Replacements in an antibody Fv against a DUF493 domain-containing protein

Target, a DUF493 domain-containing protein from uncultured Victivallis sp.: MSEEPMKIRGEELKFPVDWEYRIIVDAAREENVRKEVEGCLRSHGISPTIHEGLHSGGGKYRTLKVPVTLLDRGMMDSLSADLAKIEGVKFLL

Starting Fv, with each chain numbered sequentially: VH: QVQLQQSGAELVKPGASVKISCKASGYSFERHFWNWVKQRPGKGLEWIGQILLSIDLINYNGKFKGKATLTADKSSSTAYMQFSSLTSEDSAVYFCARSDPLFLWGMAYWGQGTTLTVSS VL: DIQMTQTTSSLSASLGDRVSISCRASQDVHKSVNWYQQKPDGTVKLLIHYASILKSGVPSRFSGSGFGTDYSLTITNLEQEDIATYFCQQDRDDVQTFGAGTKLEIK

Co-folded model of the target and the binder:
């Protein structure tokens, strides 16, 4: 499957919602992806906070944890799409 | 509706190997985390590990590294967990469970469990 | 690994009661805490995810709360079907862990 990272479609979400994106990235690209995520968040009016999870895939991957308050579905869809475009992002949850 | 059907009960001798299967129905098998959870009789739940096929990501609880091997087959939508060098401590019910990004976090769908009995 | 501690191993309550089950993480898990119900027949289901989001189909008398290291599950208007063991679980890290569980009995 050559699909874009999957858009979140949870029917039980009630906005506004405190959400935490999980962004799985190549460990070798982590610093650059981190900078691009910060820029992406700022472009959406969000002060960036990025936390790191433990190593995954035997150290091949890192997971960035990005807490945000999502005000509505439009904001969630727009931000998810922009995060998914960042080079080095392997999977966006 | 997602259903997870696990293989049947296993009775094996110490030192043997066993492979437990979890057949999934539903969408995008390779884009979900497939988790395995151990529960000894009268005990709590213990996370063994997970697999995400789309990026070949496998995470293990350190207690099970070298003991459990997680694999999956996209074409049959089946996740597998193989144990080696079995001991009586491995006698337990084993669940597969799917973590579903469509429902945010957590293991939203669980198999019925597979009972493994290791006896001499 | 992040440890999840449920200090209460069993709890007795009456029908109609309000009960709360506590769970403490060994470090900040940033609301990445889920709650599960295991019925006596062994069936496991997700109740609450991300600390406070009720899974679809779960009765509204279940709720979750917490932040940082301290989380709780609350059940109001306790019913007979709520006899179960309740587990918290963190998925903040790639290595996930469960609490030891709290068995709820109706007296």
């Amino acid at each position: 499957m050559s699909e874009e990272p999957m858009k979140i479609r949870g029917e039980e979400l009630k906005f506004p919602v405190d959400w935490e994106y999980r962004i799985i990235v190549d460990a070798a690209r982590e610093e650059n992806v981190r900078k691009e995520v910060e820029g992406c968040l700022r472009s959406h009016g969000i002060s960036p906070t990025i936390h790191e999870g433990l190593h995954s895939g035997g150290g091949k991957y890192r997971t960035l944890k990005v807490p945000v308050t999502l005000l509505d579905r439009g904001m969630m869809d727009s931000l998810s799409a922009d995060l998914a475009k960042i080079e080095g992002v392997k999977f966006l949850l | 509706q997602v259903q997870l059907q696990q293989s049947g009960a296993e009775l094996v001798k110490p030192g043997a190997s066993v492979k437990i299967s979890c057949k999934a129905s539903g969408y995008s098998f390779e884009r979900h985390f497939w988790n395995w959870v151990k529960q000894r009789p009268g005990k709590g739940l213990e996370w063994i590990g997970q697999i995400l096929l789309s990026i070949d990501l496998i995470n293990y609880n350190g207690k099970f590294k070298g003991k459990a091997t997680l694999t999956a087959d996209k074409s049959s939508s089946t996740a597998y967990m193989q144990f080696s060098s079995l001991t009586s401590e491995d006698s337990a019910v084993y669940f597969c469970a799917r973590s579903d990004p469509l429902f945010l976090w957590g293991m939203a769908y669980w198999g019925q469990g597979t009972t493994l009995t290791v006896s001499s | 690994d992040i440890q999840m501690t449920q200090t209460t191993s069993s709890l007795s309550a009456s029908l109609g009661d309000r009960v709360s089950i506590s769970c403490r993480a060994s470090q900040d898990v940033h609301k990445s805490v889920n709650w599960y119900q295991q019925k006596p027949d062994g069936t496991v289901k997700l109740l609450i995810h991300y600390a406070s989001i009720l899974k679809s189909g779960v009765p509204s008398r279940f709720s979750g709360s917490g932040f940082g290291t301290d989380y709780s599950l609350t059940i109001t208007n306790l019913e007979q079907e709520d006899i179960a063991t309740y587990f918290c679980q963190q998925d903040r890290d790639d290595v996930q862990t469960f609490g030891a569980g709290t068995k709820l009995e109706i007296k």

All structures and binding effects here were inferred by computation, not measured.

Round 1 tried heavy L52R with light H49F. In silico, the pair left affinity about the same. Heavy R52 lay against target F91 as the leucine had, perhaps through its aliphatic stem, and either residue at light 49 only grazed target E12. The starting design remained the reference, the best so far and the base for the next round.

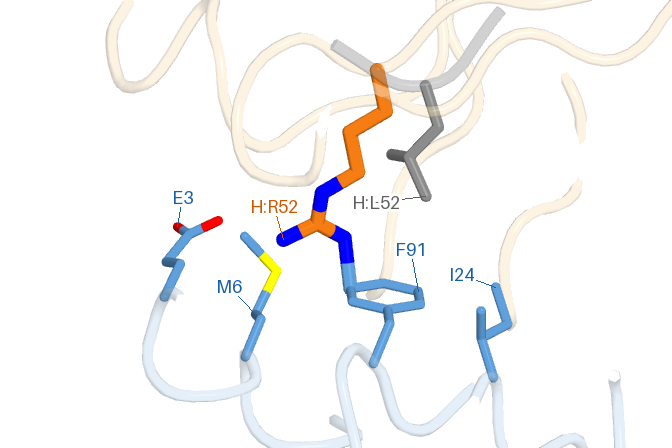
Heavy L52R near target E3, M6, I24 and F91, with the old side chain gray, the new one orange and target residues blue. Dashes in these pictures mark polar contacts in a single prediction; a bond that most other predictions lack is treated as absent in the text.

Round 2 combined heavy L102F with light S56R, and these replacements were predicted to enhance affinity greatly. In CDR-L2, light S56 had scarcely reached target E12, whereas the longer, positive arginine formed a salt bridge with target E11. In CDR-H3, heavy L102 had rested on target M6 and R9, while the phenylalanine only brushed R9 and G10. The new charge pair seemed the likelier benefit, though neither replacement was tested alone. Both entered the reference.

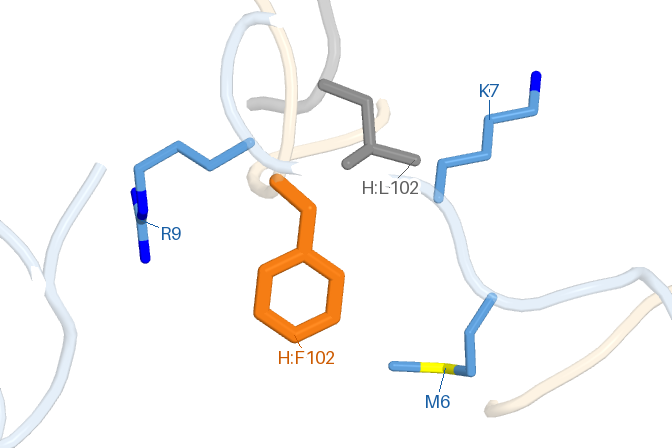
Heavy L102F with target M6, K7 and R9.

For heavy F33M with light D93P, in round 3, the model expected binding to fall. The methionine lost the contact that heavy F33 had made with target L93. Proline at light 93 had no charge to sustain the aspartate's salt bridge to target K65, and the Fv shifted on the target. Neither was kept.

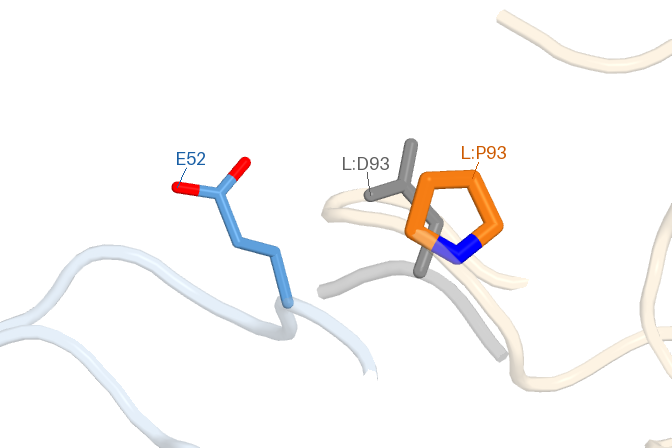
Light D93P beside target E52, with the old binder overlaid on the new pose.

Round 4 tried heavy Y27R/I55V. In silico, affinity dropped sharply. Heavy Y27 had contacted target E3, and heavy I55 in CDR-H2 had nestled among target I24, Y61 and K90, with a backbone hydrogen bond to Y61. The variant could not be placed reliably on the target, so the structural cause was uncertain. The reference stood.

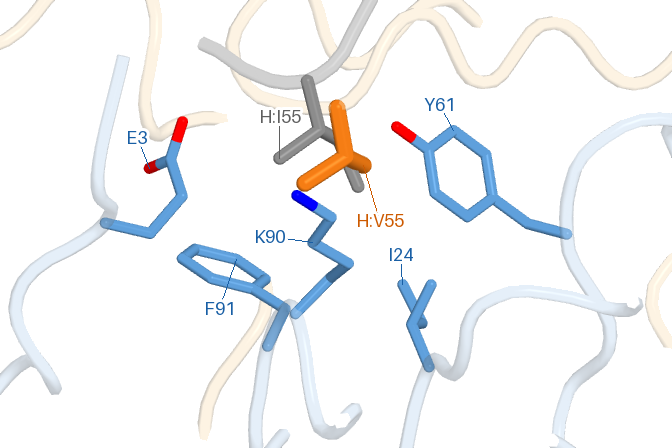
Heavy I55V with target E3, I24, Y61, K90 and F91.

In round 5, the heavy G26K/I55N replacements were predicted to reduce affinity greatly. Heavy G26 had hardly met the target, and the lysine found no lasting partner. Asparagine at heavy 55 only skimmed target Y61, K90 and F91, and the pose moved. A polar amide was probably a poor substitute for isoleucine on this largely nonpolar patch. Both were discarded.

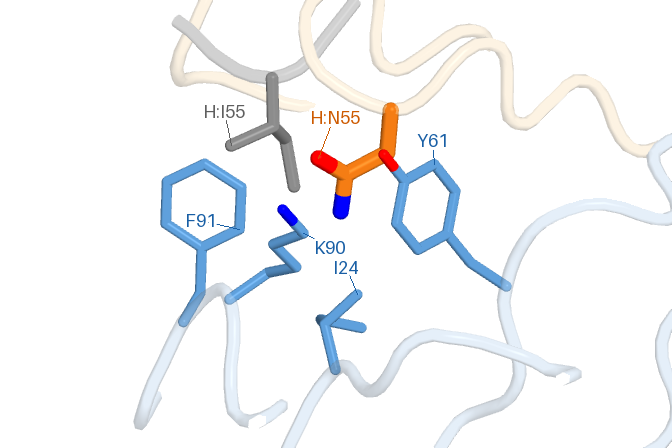
Heavy I55N with target I24, Y61, K90 and F91.

For heavy W105H with light R92W, in round 6, the model expected binding to rise. Heavy W105 had leaned on target R22 and L93; the smaller histidine fitted against W19, E20 and R22 and hydrogen-bonded to the E20 backbone. Light R92 in CDR-L3 had paired with target E20 but also sat near the positive target K65. Tryptophan gave up that salt bridge, kept the backbone hydrogen bond to K65, and lay against target H51 and K65. The added hydrogen bond, the ring packing and relief of repulsion could each have helped. Both replacements joined the reference.

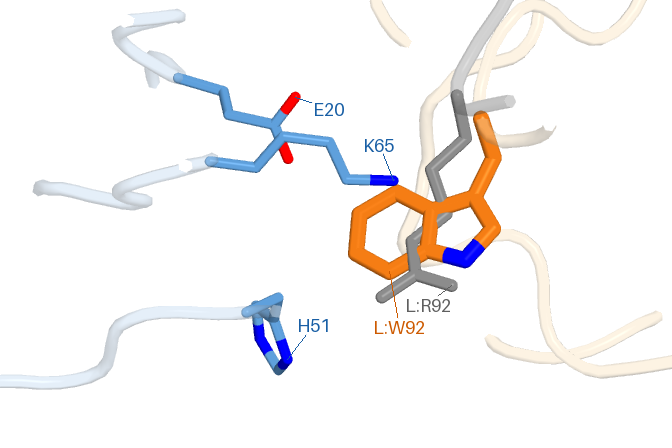
Light R92W with target E20, H51 and K65, with the old binder overlaid on the new pose.

Round 7 tried heavy F103G/H105Q. In silico, affinity was essentially unaltered. Glycine at heavy 103 exchanged the ring's contacts with target K7, I8 and R9 for a main-chain hydrogen bond with target L93. Glutamine at heavy 105 kept only target R22 among the histidine's partners. Gains and losses may have cancelled, and the reference was retained.

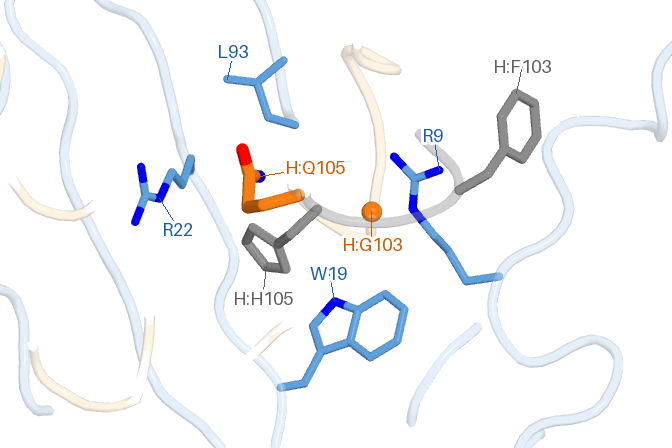
Heavy F103G/H105Q with target R9, W19, R22 and L93, with the old binder overlaid on the new pose.

In round 8, heavy H105Q with light W92Y was predicted to reduce affinity. This time the glutamine held none of the histidine's contacts with target W19, E20 and R22. Tyrosine at light 92 preserved the interactions with target K65 but lost H51, plausibly because its ring was smaller. Either loss could have mattered, and neither replacement was kept.

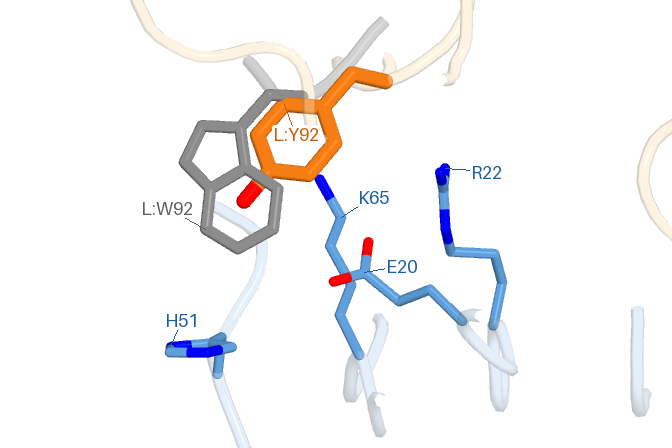
Light W92Y with target E20, R22, H51 and K65.

For light Y50N/R56Y, in round 9, the model expected binding to hold. Light Y50 had covered target D18, W19 and E20, which the shorter asparagine only just reached. Tyrosine at light 56 stayed against target E12 without the arginine's backbone hydrogen bond. Heavy F103 gained contacts with target L13, W19 and Y21, possibly compensating. The reference did not change.

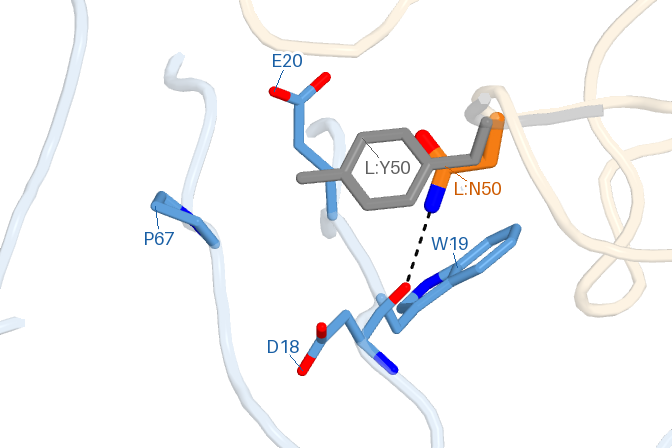
Light Y50N with target D18, W19, E20 and P67.

Round 10 tried heavy I55V/N59T. In silico, the pair lowered affinity. Valine at heavy 55, one carbon smaller, kept its hold on target Y61 but lost I24 and K90. Threonine at heavy 59 reproduced neither the asparagine's contact with target S56 nor its hydrogen bond to the target G57 backbone. Both side chains seemed to lack reach, and both were dropped.

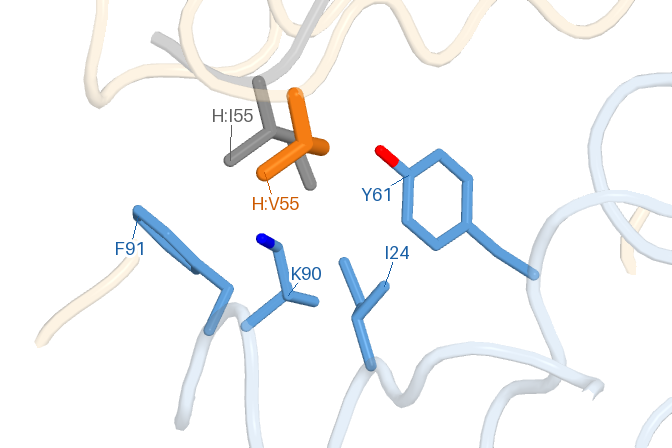
Heavy I55V with target I24, Y61, K90 and F91.

In round 11, heavy P101G with light W92Y was predicted to weaken binding. The heavy P101 ring had sat against target F91 and L93, whereas glycine made only glancing contact with L93. Light Y92 again retained target K65 and lost H51. Reduced nonpolar contact at both sites was a plausible cause. The reference stood.

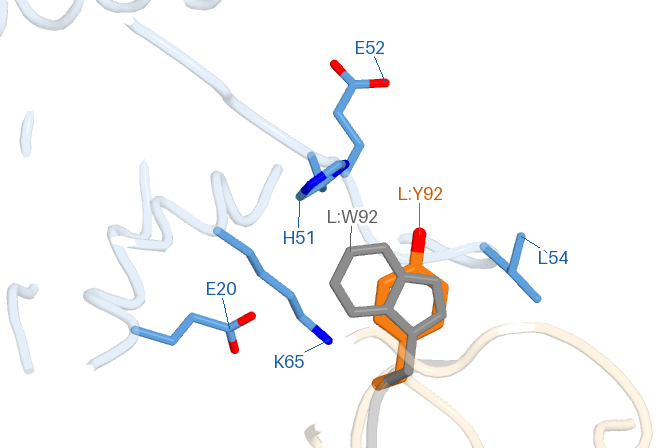
Light W92Y with target E20, H51, E52, L54 and K65.

For heavy L57Y with light W92Y, in round 12, the model expected binding to fall. Heavy L57 had touched target I24, S56 and Y61, but the bulkier tyrosine kept only Y61. Light Y92 gained a hydrogen bond to the target E52 backbone while losing the tryptophan's packing against H51 and K65. The pose shifted, and heavy N59 let go of target S56 and G57. The pair was not kept. All three variants carrying light W92Y had fared worse, suggesting a preference for tryptophan, although each carried a second replacement.

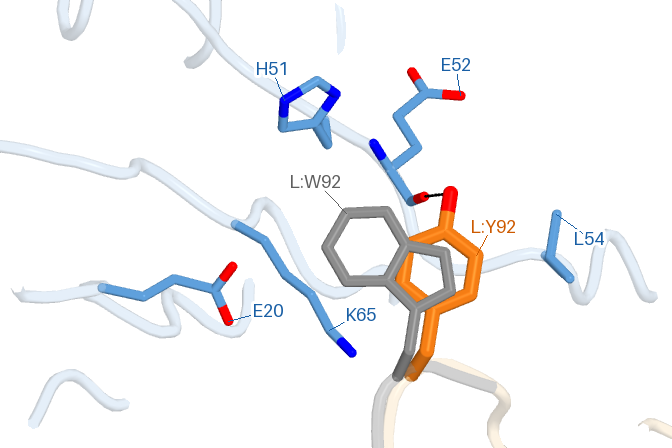
Light W92Y near target E20, H51, E52, L54 and K65.

Round 13 tried heavy S54A/F103G. In silico, the pair raised affinity. Heavy 54 remained at the fringe of target F91. Heavy F103 had lain along target K7, I8 and R9, while glycine only grazed R9, G10, L13 and W19. These contacts did not explain the gain, though glycine may have let CDR-H3 settle more easily. If so, heavy H105Q might have masked that benefit in round 7. Both replacements entered the reference.

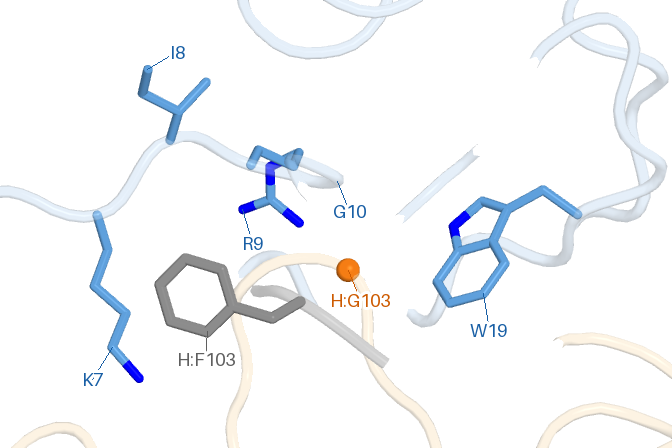
Heavy F103G with target K7, I8, R9, G10 and W19.

In round 14, heavy D100N with light R56S was predicted to reduce affinity. The neutral amide at heavy 100 lost the aspartate's salt bridge to target K7. Returning light 56 to serine removed the bridge to target E11 and most of the contact with E12. This fitted round 2 in suggesting that complementary charges suited this target loop. Neither was kept.

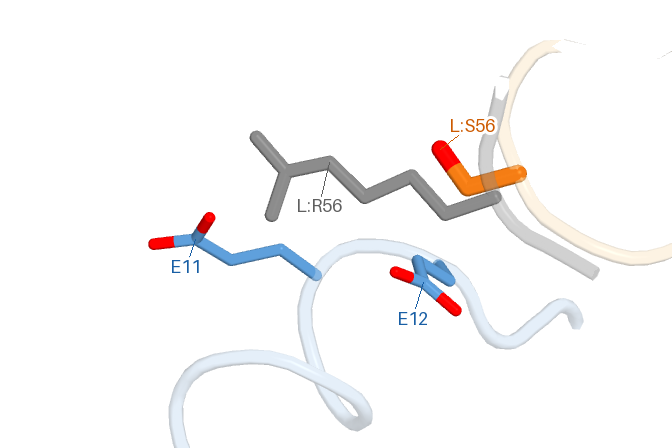
Light R56S with target E11 and E12.

For light V33L/D91N, in round 15, the model expected binding to fall. Light 33 had no persistent target contact as either residue. Asparagine at light 91 kept the backbone hydrogen bond to target R22 but lost the salt bridge, and the bridge from heavy D100 to target K7 also disappeared. Lost charge pairing was the likelier cause, though an indirect effect of the leucine remained possible. The reference was retained.

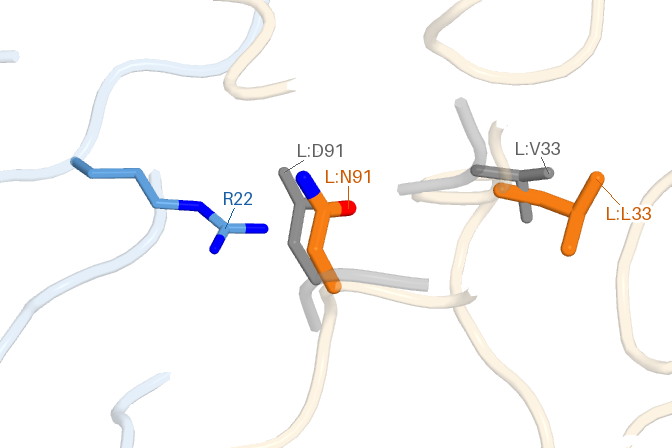
Light V33L/D91N with target R22.

Round 16 tried heavy R98W/D100W. In silico, the pair lowered affinity. Replacing heavy R98 removed a positive charge near target K7, but replacing heavy D100 removed the salt bridge to that same lysine. Neither tryptophan engaged the target steadily, and heavy F102 lost its main-chain hydrogen bond with target G10. Any relief of repulsion was apparently outweighed, and both were discarded.

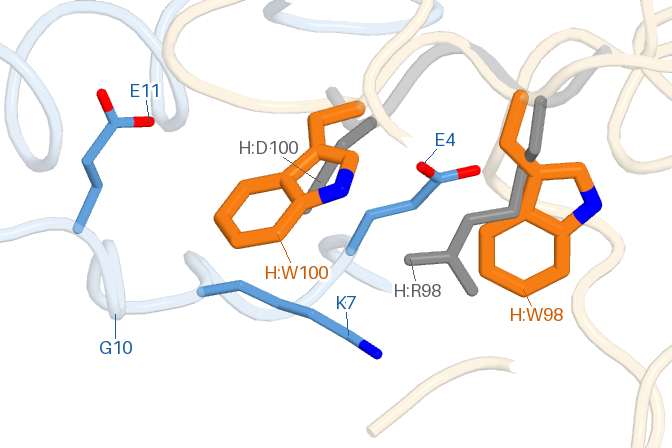
Heavy R98W/D100W with target E4, K7, G10 and E11.

The best design was the reference from round 13, carrying heavy S54A/L102F/F103G/W105H and light S56R/R92W. It was predicted to bind far better than the start, and its interface was modelled with confidence.

Final Fv: VH: QVQLQQSGAELVKPGASVKISCKASGYSFERHFWNWVKQRPGKGLEWIGQILLAIDLINYNGKFKGKATLTADKSSSTAYMQFSSLTSEDSAVYFCARSDPFGLHGMAYWGQGTTLTVSS VL: DIQMTQTTSSLSASLGDRVSISCRASQDVHKSVNWYQQKPDGTVKLLIHYASILKRGVPSRFSGSGFGTDYSLTITNLEQEDIATYFCQQDWDDVQTFGAGTKLEIK

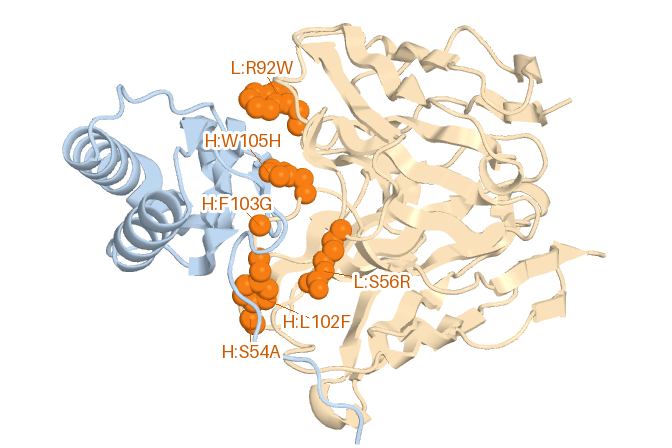
The whole final complex, with the target pale blue, the binder pale orange and side chains that differ from the start as orange spheres.

Because replacements came in pairs, the preferences at single positions remained inferences. The predictions favored nonpolar side chains over target I24, Y61, F91 and L93, supplied by heavy F33, I55, L57 and P101, with heavy N59 bonding to the target backbone nearby. They favored histidine at heavy 105 against the target strand bearing W19, E20 and R22, and a large aromatic ring at light 92 against target H51 and K65. They also favored complementary charges: arginine at light 56 for target E11, aspartate at light 91 for target R22, and aspartate at heavy 100 for target K7. Heavy 103 needed no bulk, and heavy 52 and light 49 and 50 tolerated the replacements tried.

By the same predictions, the changes to avoid were neutralizing those salt bridges, putting a smaller or polar residue at heavy 55, trimming light W92 to tyrosine, and adding aromatic bulk at heavy 57 or at heavy 98 and 100 together.